# Fitting a minibinder to a DUF309 protein

This site poses a problem of mixed chemistry. Greasy side chains sit beside a serine, a histidine, an asparagine and positively charged residues, so a binder has to cover nonpolar surface without stranding the polar groups next door. The target is a DUF309 domain-containing protein from Chloroflexota, possibly just one domain of it, and the binder is a helical miniprotein of 64 residues. Every structure here, and every reported rise, fall or lack of change in binding, is a computational estimate rather than a measurement.

Target: MNTGLNSTNSEPREIVPGLTQEWLHEGQVEFFKLTDATRESVDAWIDTALETLAQWPANRPYYGLVQMTLSVAHVIIANGFARQRIEELAKAFPAIEGYQAILLPRMVMKNVSGFVEQLFEGSNRPPQLFYDMDYLFAWLDQEL

Starting binder: MEELIKLVKKGDKKKIVKWFDKKFEKLEKKMEEAEEKGEEPSEKLKKKFESLKELLIAVMKILD

Predicted structure:
């Protein structure tokens, strides 16, 4: 059993305004909550995830989860600066496999699903899109 | 439209986003009503959504 994972914090940690991090499943899942999509919060999300990946055990799948409680307008505004950063995350550390789980409001999902699939094309951590938290956690329980 | 122009002149991004979200919610509701009937949303409704999206992008460029 490899228990060398660096995250055992069960309490949410605010990284910047609009972004918190917490660890689920005993440090196996990095869970971000993005409640405001500014350049600062998006950069902090991506940078933190990249730092995690840089220290992630090479033979263990990475499960990154982001819950976006954003409106349609916020997503549209963020797209111009978020696209490049998300693509950077999707392609970073290609030896590390896993999934990028994304929880979105139903109203936003229709506008972003194809875009998200495109950004993660060829990634070793393909996207998994959800609009119901219970289904997401049920999926995680099956995976882990 | 006149309310949006006033908000843009003030540069009040928070109220501008709220104005757009109210319009998007109305359009999404109509799209959901069509889907509940087993129908595609009309082309007119789809075009309204895309036009509103383009307007938001243009407004945010003005505020930059």
């Amino acid at each position: 059993m490899n228990t060398g994972l660096n995250s055992t914090n069960s309490e949410p940690r605010e990284i910047v305004p609009g972004l918190t991090q917490e660890w689920l499943h005993e440090g196996q899942v990095e869970f971000f909550k993005l409640t405001d999509a500014t350049r600062e919060s998006v950069d902090a999300w991506i940078d933190t995830a990249l730092e995690t990946l840089a220290q992630w055990p090479a033979n263990r799948p990475y499960y990154g989860l982001v819950q976006m409680t954003l409106s349609v307008a916020h997503v549209i505004i963020a797209n111009g600066f978020a696209r490049q950063r998300i693509e950077e995350l999707a392609k970073a550390f290609p030896a590390i496999e896993g999934y990028q789980a994304i929880l979105l409001p139903r109203m936003v999902m229709k506008n972003v699903s194809g875009f998200v699939e495109q950004l993660f094309e060829g990634s070793n951590r393909p996207p998994q899109l959800f609009y119901d938290m219970d289904y997401l956690f049920a999926w995680l329980d099956q995976e882990l | 439209m006149e309310e949006l122009i006033k908000l843009v002149k003030k540069g009040d991004k928070k109220k501008i986003v709220k104005w757009f979200d109210k319009k998007f919610e109305k359009l999404e509701k109509k799209m959901e009503e069509a889907e509940e009937k087993g129908e595609e949303p009309s082309e007119k409704l789809k075009k309204k959504f895309e036009s509103l999206k383009e307007l938001l992008i243009a407004v945010m460029k003005i505020l930059d």

On the target, V72, A73, H74, I76 and I77 form one helical patch, with S71 in the adjoining loop. R106, M107, V108, K110, N111 and F115 form another. The binder meets them with its second and third helices. Below, residues numbered 71 and up belong to the target, and all lower numbers to the binder. Each candidate is made from the running best and compared with it, beginning with the starting design.

## F24E

Which way does predicted affinity move with F24E? Downward. F24, on helix 2, lies against target V72, A73 and I76, and with glutamate there the binder has no reliable modelled placement. A carboxylate is costly to pull out of water, and these hydrocarbon side chains probably offer it nothing in return. The starting design stays.

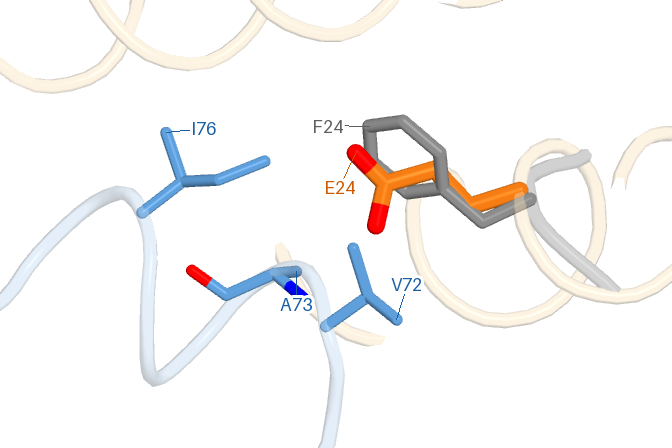
F24E, laid onto the earlier design's pose beside target V72, A73 and I76, with the old side chain gray, the new one orange and target residues blue. These views use one predicted model apiece and draw its polar contacts as dashes; some don't hold up in repeat predictions, and the text doesn't count them.

## E28D and L56V

Are E28D and L56V predicted to harm binding? Yes, and both are dropped. E28 on helix 2 rests against target M107, while L56 on helix 3 covers A73, I76 and I77. Each replacement is a carbon shorter, and the resulting complex is too uncertain to read. Lost reach is a plausible cause, though either mutation could be responsible.

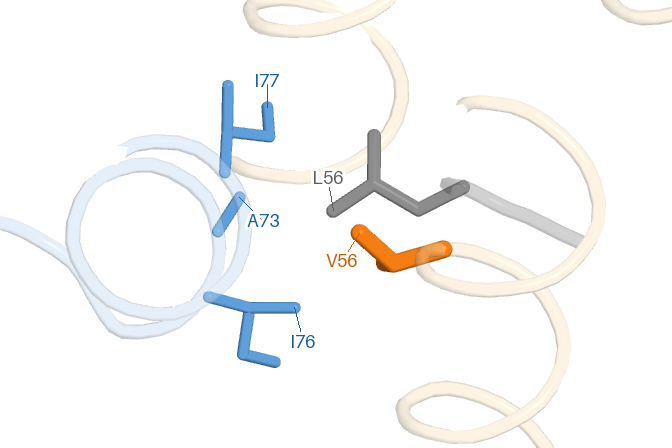
L56V with target A73, I76 and I77.

## L56F

What is the expected effect of L56F? Weaker binding. Phenylalanine keeps the position hydrophobic, yet leucine's fit against target A73, I76 and I77 gives way to an uncertain binding mode. This suggests that shape matters here, with a broad, rigid ring suiting the patch less well than a branched chain. Leucine stays.

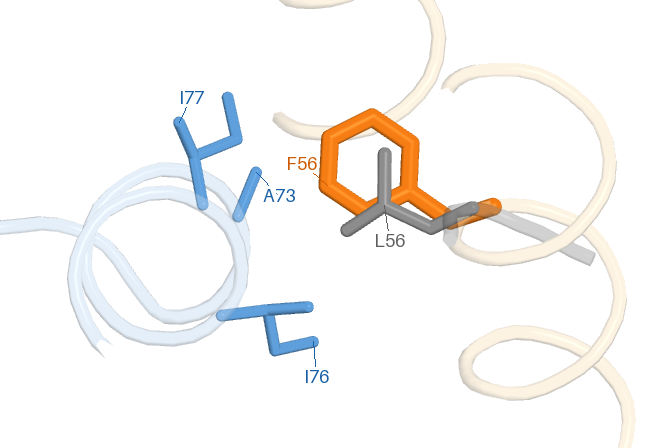
L56F with target A73, I76 and I77.

## K44E and V59I

Where does predicted affinity go with K44E and V59I? It stays about level. Both positions are on helix 3, and neither holds a steady contact with the target before or after. The charge reversal and the extra carbon seem to fall outside the interface, and neither is kept.

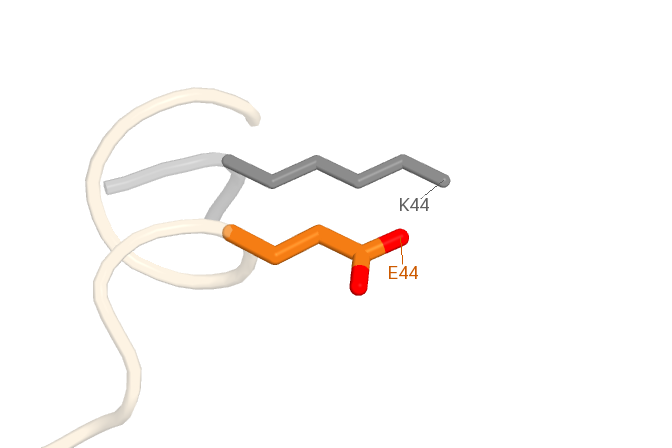
K44E, with no target residue near enough to be drawn.

## D21E and E28G

Are D21E and E28G likely to hurt in the model? Yes, the pair is predicted to weaken binding. D21, on helix 2, hydrogen-bonds to target S71 and the backbone of A73. The longer glutamate still bonds to S71, leans on it and reaches H74, but gives up the backbone bond. G28 only grazes M107.

Elsewhere, V17 meets target I77, M31 meets M107 and K53 bonds to N111. These additions evidently do not make up for the changes, which may include a less stable helix, since glycine favors flexibility. Both mutations are discarded.

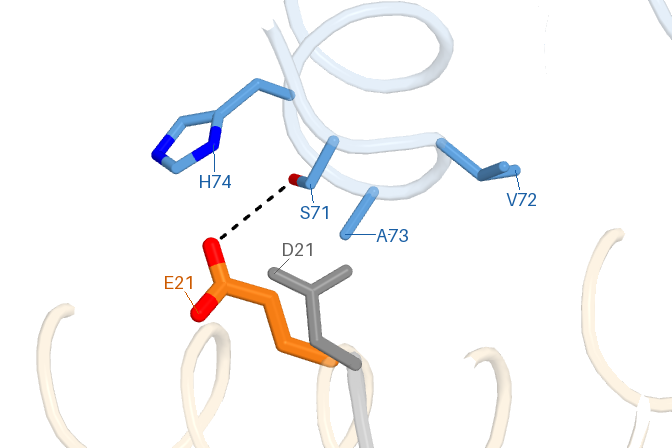
D21E with target S71, V72, A73 and H74.

## K13M and M60D

What should we expect from K13M with M60D? Little change in predicted binding. K13 on helix 2 has no steady target contact, and methionine there just brushes I77. On helix 3, M60 rests on I77 while its replacement hardly reaches it, and D21 loses its bond to the A73 backbone. A gain might be masking a loss, or both mutations may matter little. The running best is unchanged.

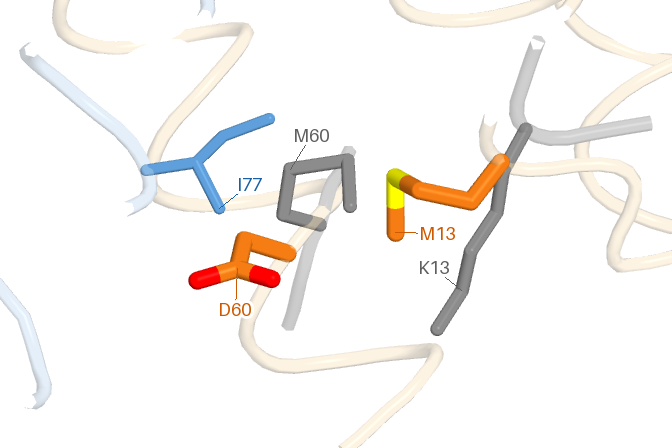
M60D and K13M with target I77.

## D21Q and M60E

Which direction does computed affinity take with D21Q and M60E? Down. Glutamine lengthens and neutralizes the side chain that bonds to target S71 and A73, while glutamate puts a charge where methionine meets I77. No dependable complex emerges. Since an acid at 60 was tolerated alongside K13M, suspicion leans toward D21Q, but this pair cannot settle it. Neither is kept.

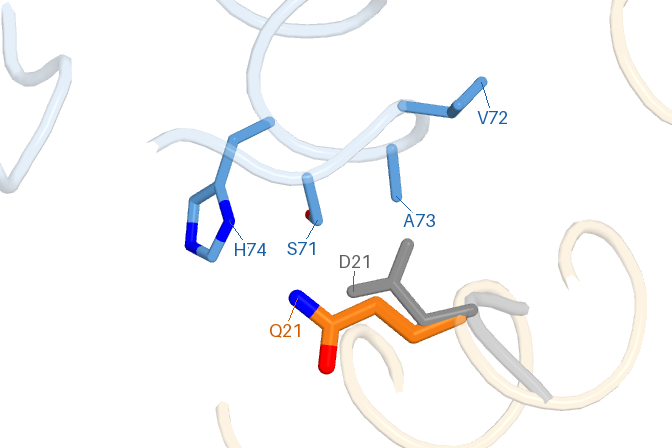
D21Q, laid onto the earlier design's pose, with target S71, V72, A73 and H74.

## K13M and F49V

Are K13M and F49V predicted to be harmful? No, they are expected to help, and this candidate becomes the running best. M13 makes no steady target contact here. On helix 3, the F49 ring lies against target N111, which the smaller valine only skims.

The larger changes are elsewhere. E35 adds a salt bridge to target R106, and K53 hydrogen-bonds to the N111 backbone. Meanwhile D21 loses its A73 backbone bond, and F24 and I57 come off I76. Removing the ring may let the binder settle differently around N111, though the credit belongs to the pair.

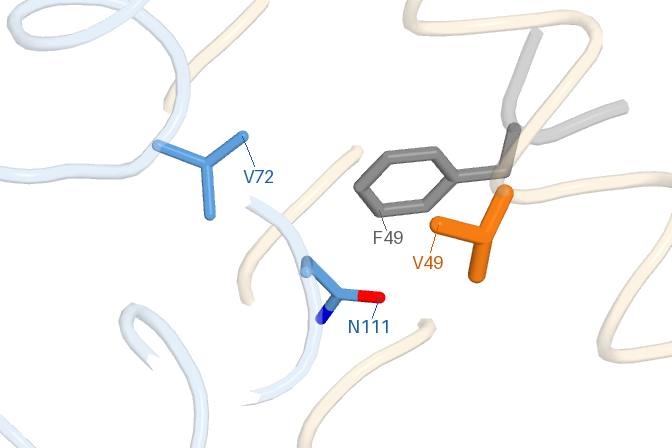
F49V with target V72 and N111.

## D21S

What is the expected effect of D21S? Much weaker binding. In the running best, D21 hydrogen-bonds to target S71, and with serine the binder finds no convincing position. Serine can also make hydrogen bonds, but it is shorter and uncharged, so it probably cannot reproduce the carboxylate's hold. Aspartate stays.

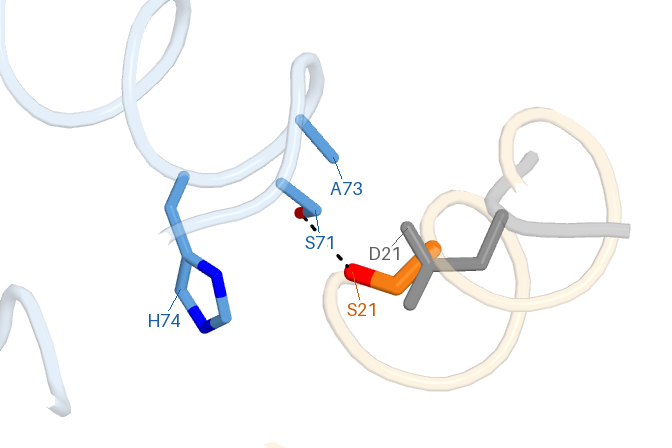
D21S with target S71, A73 and H74.

## K6E and L56F

Which way does predicted affinity move with K6E and L56F? Sharply downward, and both are dropped. K6, on helix 1, has no steady target contact, whereas L56 sits on A73, I76 and I77. The variant's placement is unreliable. The ring is the likelier culprit, since it also lowered the prediction alone, though K6E may contribute.

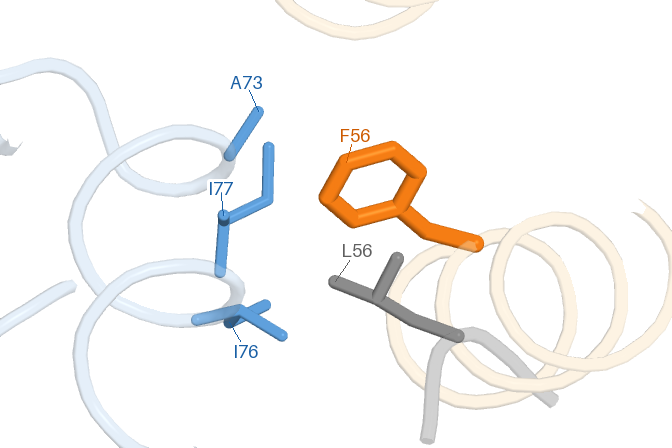
L56F with target A73, I76 and I77.

## M31Q

Is M31Q likely to damage predicted binding? No, it improves it. M31, on helix 2, only brushes target M107 and N111, while glutamine forms a hydrogen bond to N111. The two side chains have similar reach, but an amide can both donate and accept hydrogen bonds, which plausibly makes it a better partner for asparagine. Q31 joins the running best.

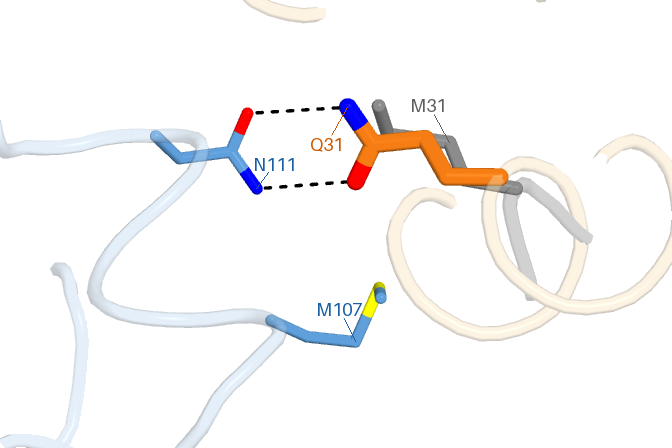
M31Q with target M107 and N111.

## V17H and M60L

What should V17H and M60L do together? They are expected to strengthen binding, and both are carried forward. On helix 2, V17 touches target H74, and the larger histidine spans H74 and I77. On helix 3, leucine extends the coverage of position 60 from I77 to I76 as well. M13 now also settles on I77. Fuller burial of this isoleucine patch is a reasonable explanation, though the two mutations' shares cannot be separated.

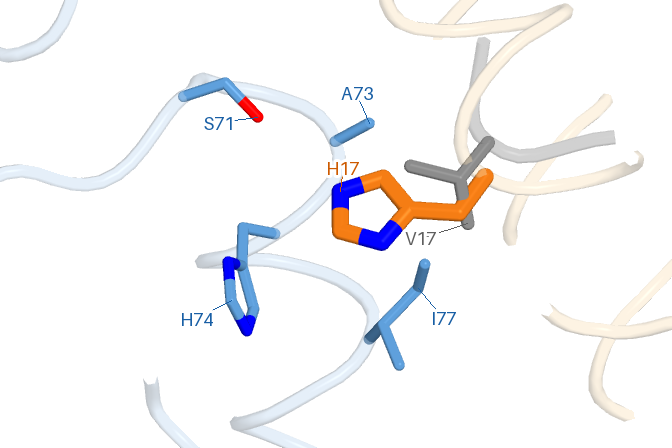
V17H with target S71, A73, H74 and I77.

## Q31H

Where does computed affinity go with Q31H? Down. Histidine rests against target M107 and gives up glutamine's hydrogen bond to N111. Its ring is polar, but presumably holds its nitrogens at the wrong reach or angle. Methionine also lacked this bond and fared worse than glutamine, which points to the bond as what matters here. Q31 stays.

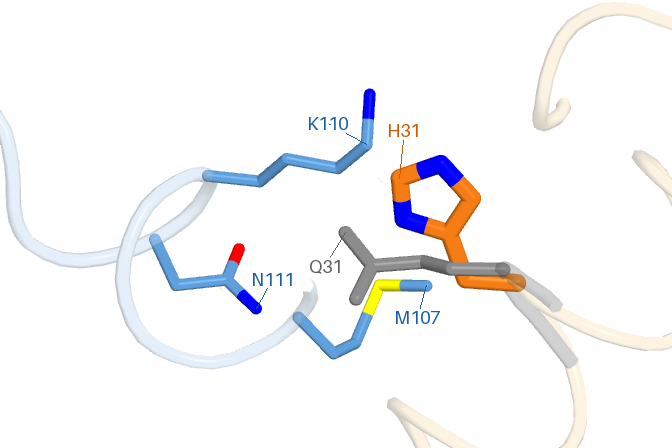
Q31H with target M107, K110 and N111.

## D21E

Is D21E on its own predicted to be harmful? Yes, severely, so it is not kept. Glutamate preserves the hydrogen bond to target S71 and adds some packing against it, so the contacts do not explain the drop. The extra methylene may cost flexibility on binding or strain the spacing. Taken with serine's result, this suggests that the position needs aspartate's particular length as well as its chemistry.

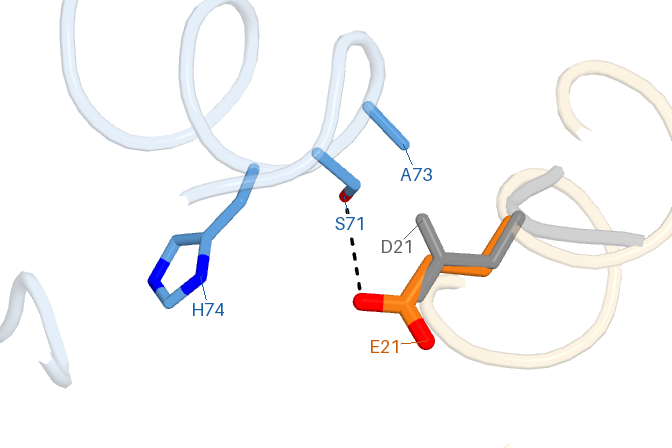
D21E with target S71, A73 and H74.

## M13N and L56F

What is the expected effect of M13N with L56F? Far weaker binding. M13 lies on target I77, but the shorter, polar asparagine makes no steady contact. F56 still meets A73, I76 and I77, yet the binder shifts and H17 loses H74. The ring may be wedging the helices out of place, in line with the other F56 candidates, though M13N could share the blame. Both are discarded.

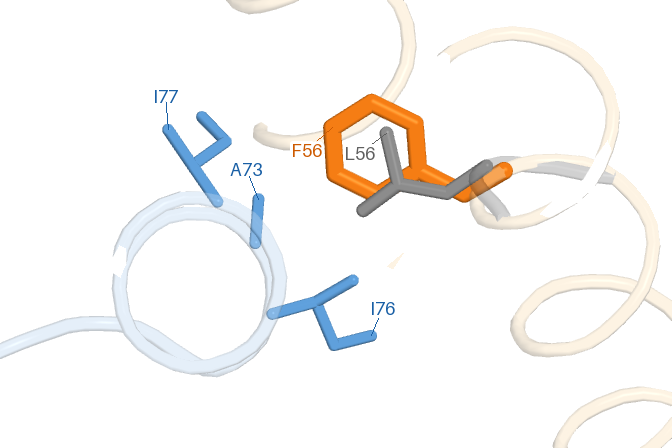
L56F with target A73, I76 and I77.

## E35Y and L60I

Which direction does predicted affinity take with E35Y and L60I? Neither; it holds about steady. E35, on helix 2, forms salt bridges with target R106 and K110, and tyrosine trades them for packing against M107 and K110. Isoleucine at 60 covers I76 and I77 as leucine does. The ring's packing may compensate for the lost charge pairing, which is often worth little near water. The running best stands.

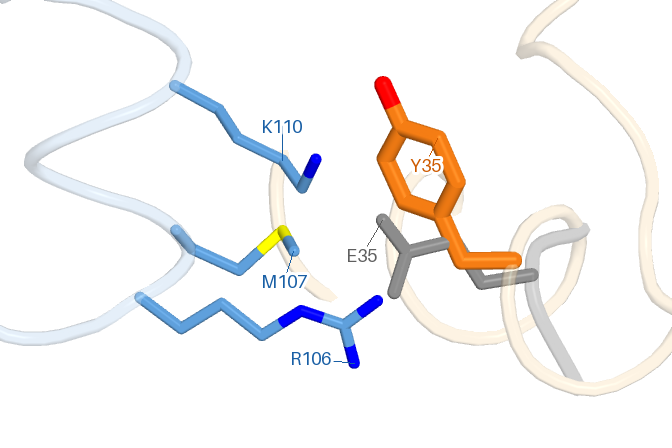
E35Y with target R106, M107 and K110.

## E35D

Is E35D likely to hurt in the model? No, it is predicted to be about neutral. Aspartate keeps the salt bridges to target R106 and K110, while elsewhere I57 slips off F115. Those long, flexible basic side chains can probably adjust to a shorter acid. With nothing gained, E35 stays.

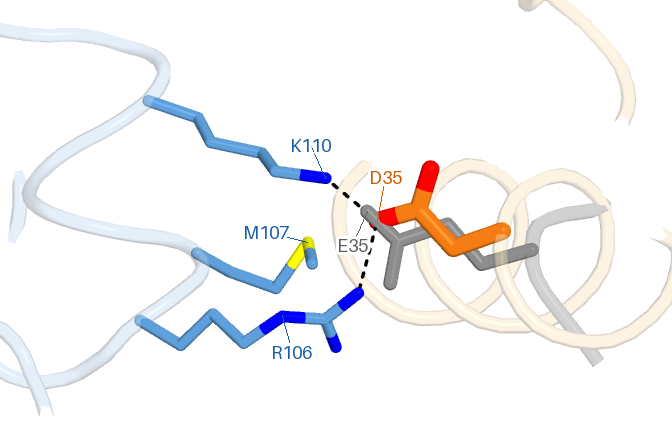
E35D with target R106, M107 and K110.

## E28R and E35M

What should we expect from E28R with E35M? A large loss of predicted binding, so neither is kept. Arginine replaces the glutamate lying on target M107, methionine removes the acid paired with R106 and K110, and the complex can no longer be modelled with confidence. Losing the acid at 35 was tolerated with tyrosine, so a positive charge near this basic patch is the stronger suspect, although it is not tested alone.

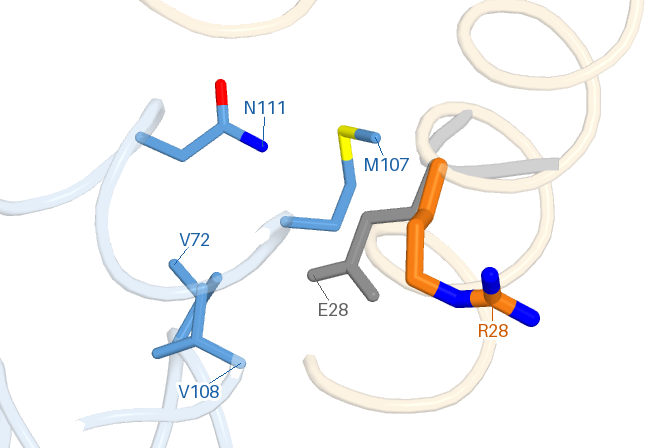
E28R, laid onto the earlier design's pose, with target V72, M107, V108 and N111.

## What this target wants

The best design overall carries K13M, V17H, M31Q, F49V and M60L. It is predicted to bind far better than the starting design, and its modelled interface is confident.

Final binder: MEELIKLVKKGDMKKIHKWFDKKFEKLEKKQEEAEEKGEEPSEKLKKKVESLKELLIAVLKILD

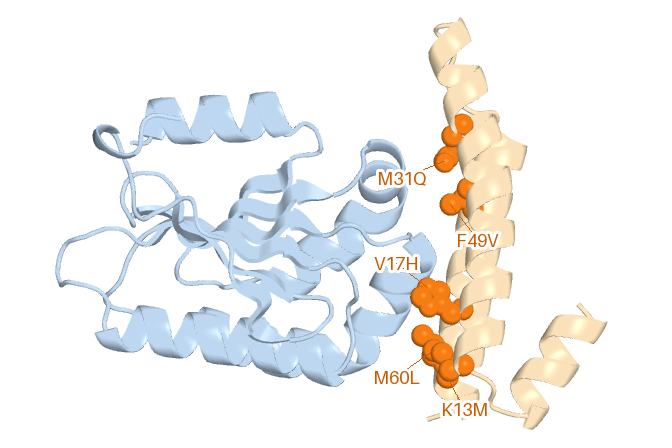
The whole final complex, with the target pale blue, the binder pale orange and side chains that differ from the start as orange spheres.

The predictions favor a well-fitted nonpolar center, with F24 on target V72 and A73, and L56 on A73, I76 and I77. Around it, M13 and H17 close over I77, H17 also meets H74, and leucine or isoleucine at 60 covers I76 and I77. I57 reaches F115, while K53 lies along I76 and bonds to the N111 backbone.

At the polar positions, they favor aspartate at 21 for target S71 and glutamine at 31 for N111, with a small valine nearby at 49, a choice tested only alongside K13M. E28 and E32 rest on M107. Position 35 is more forgiving, accepting either acid opposite R106 and K110, or tyrosine in the company of L60I.

They disfavor an acid at 24, phenylalanine at 56, histidine at 31 and every replacement tried at 21. Changing E28 or shortening L56 also looks risky, though those mutations appear only in pairs. Across this site, the predictions favor matching a side chain's length and shape to its partner, as well as its chemical class.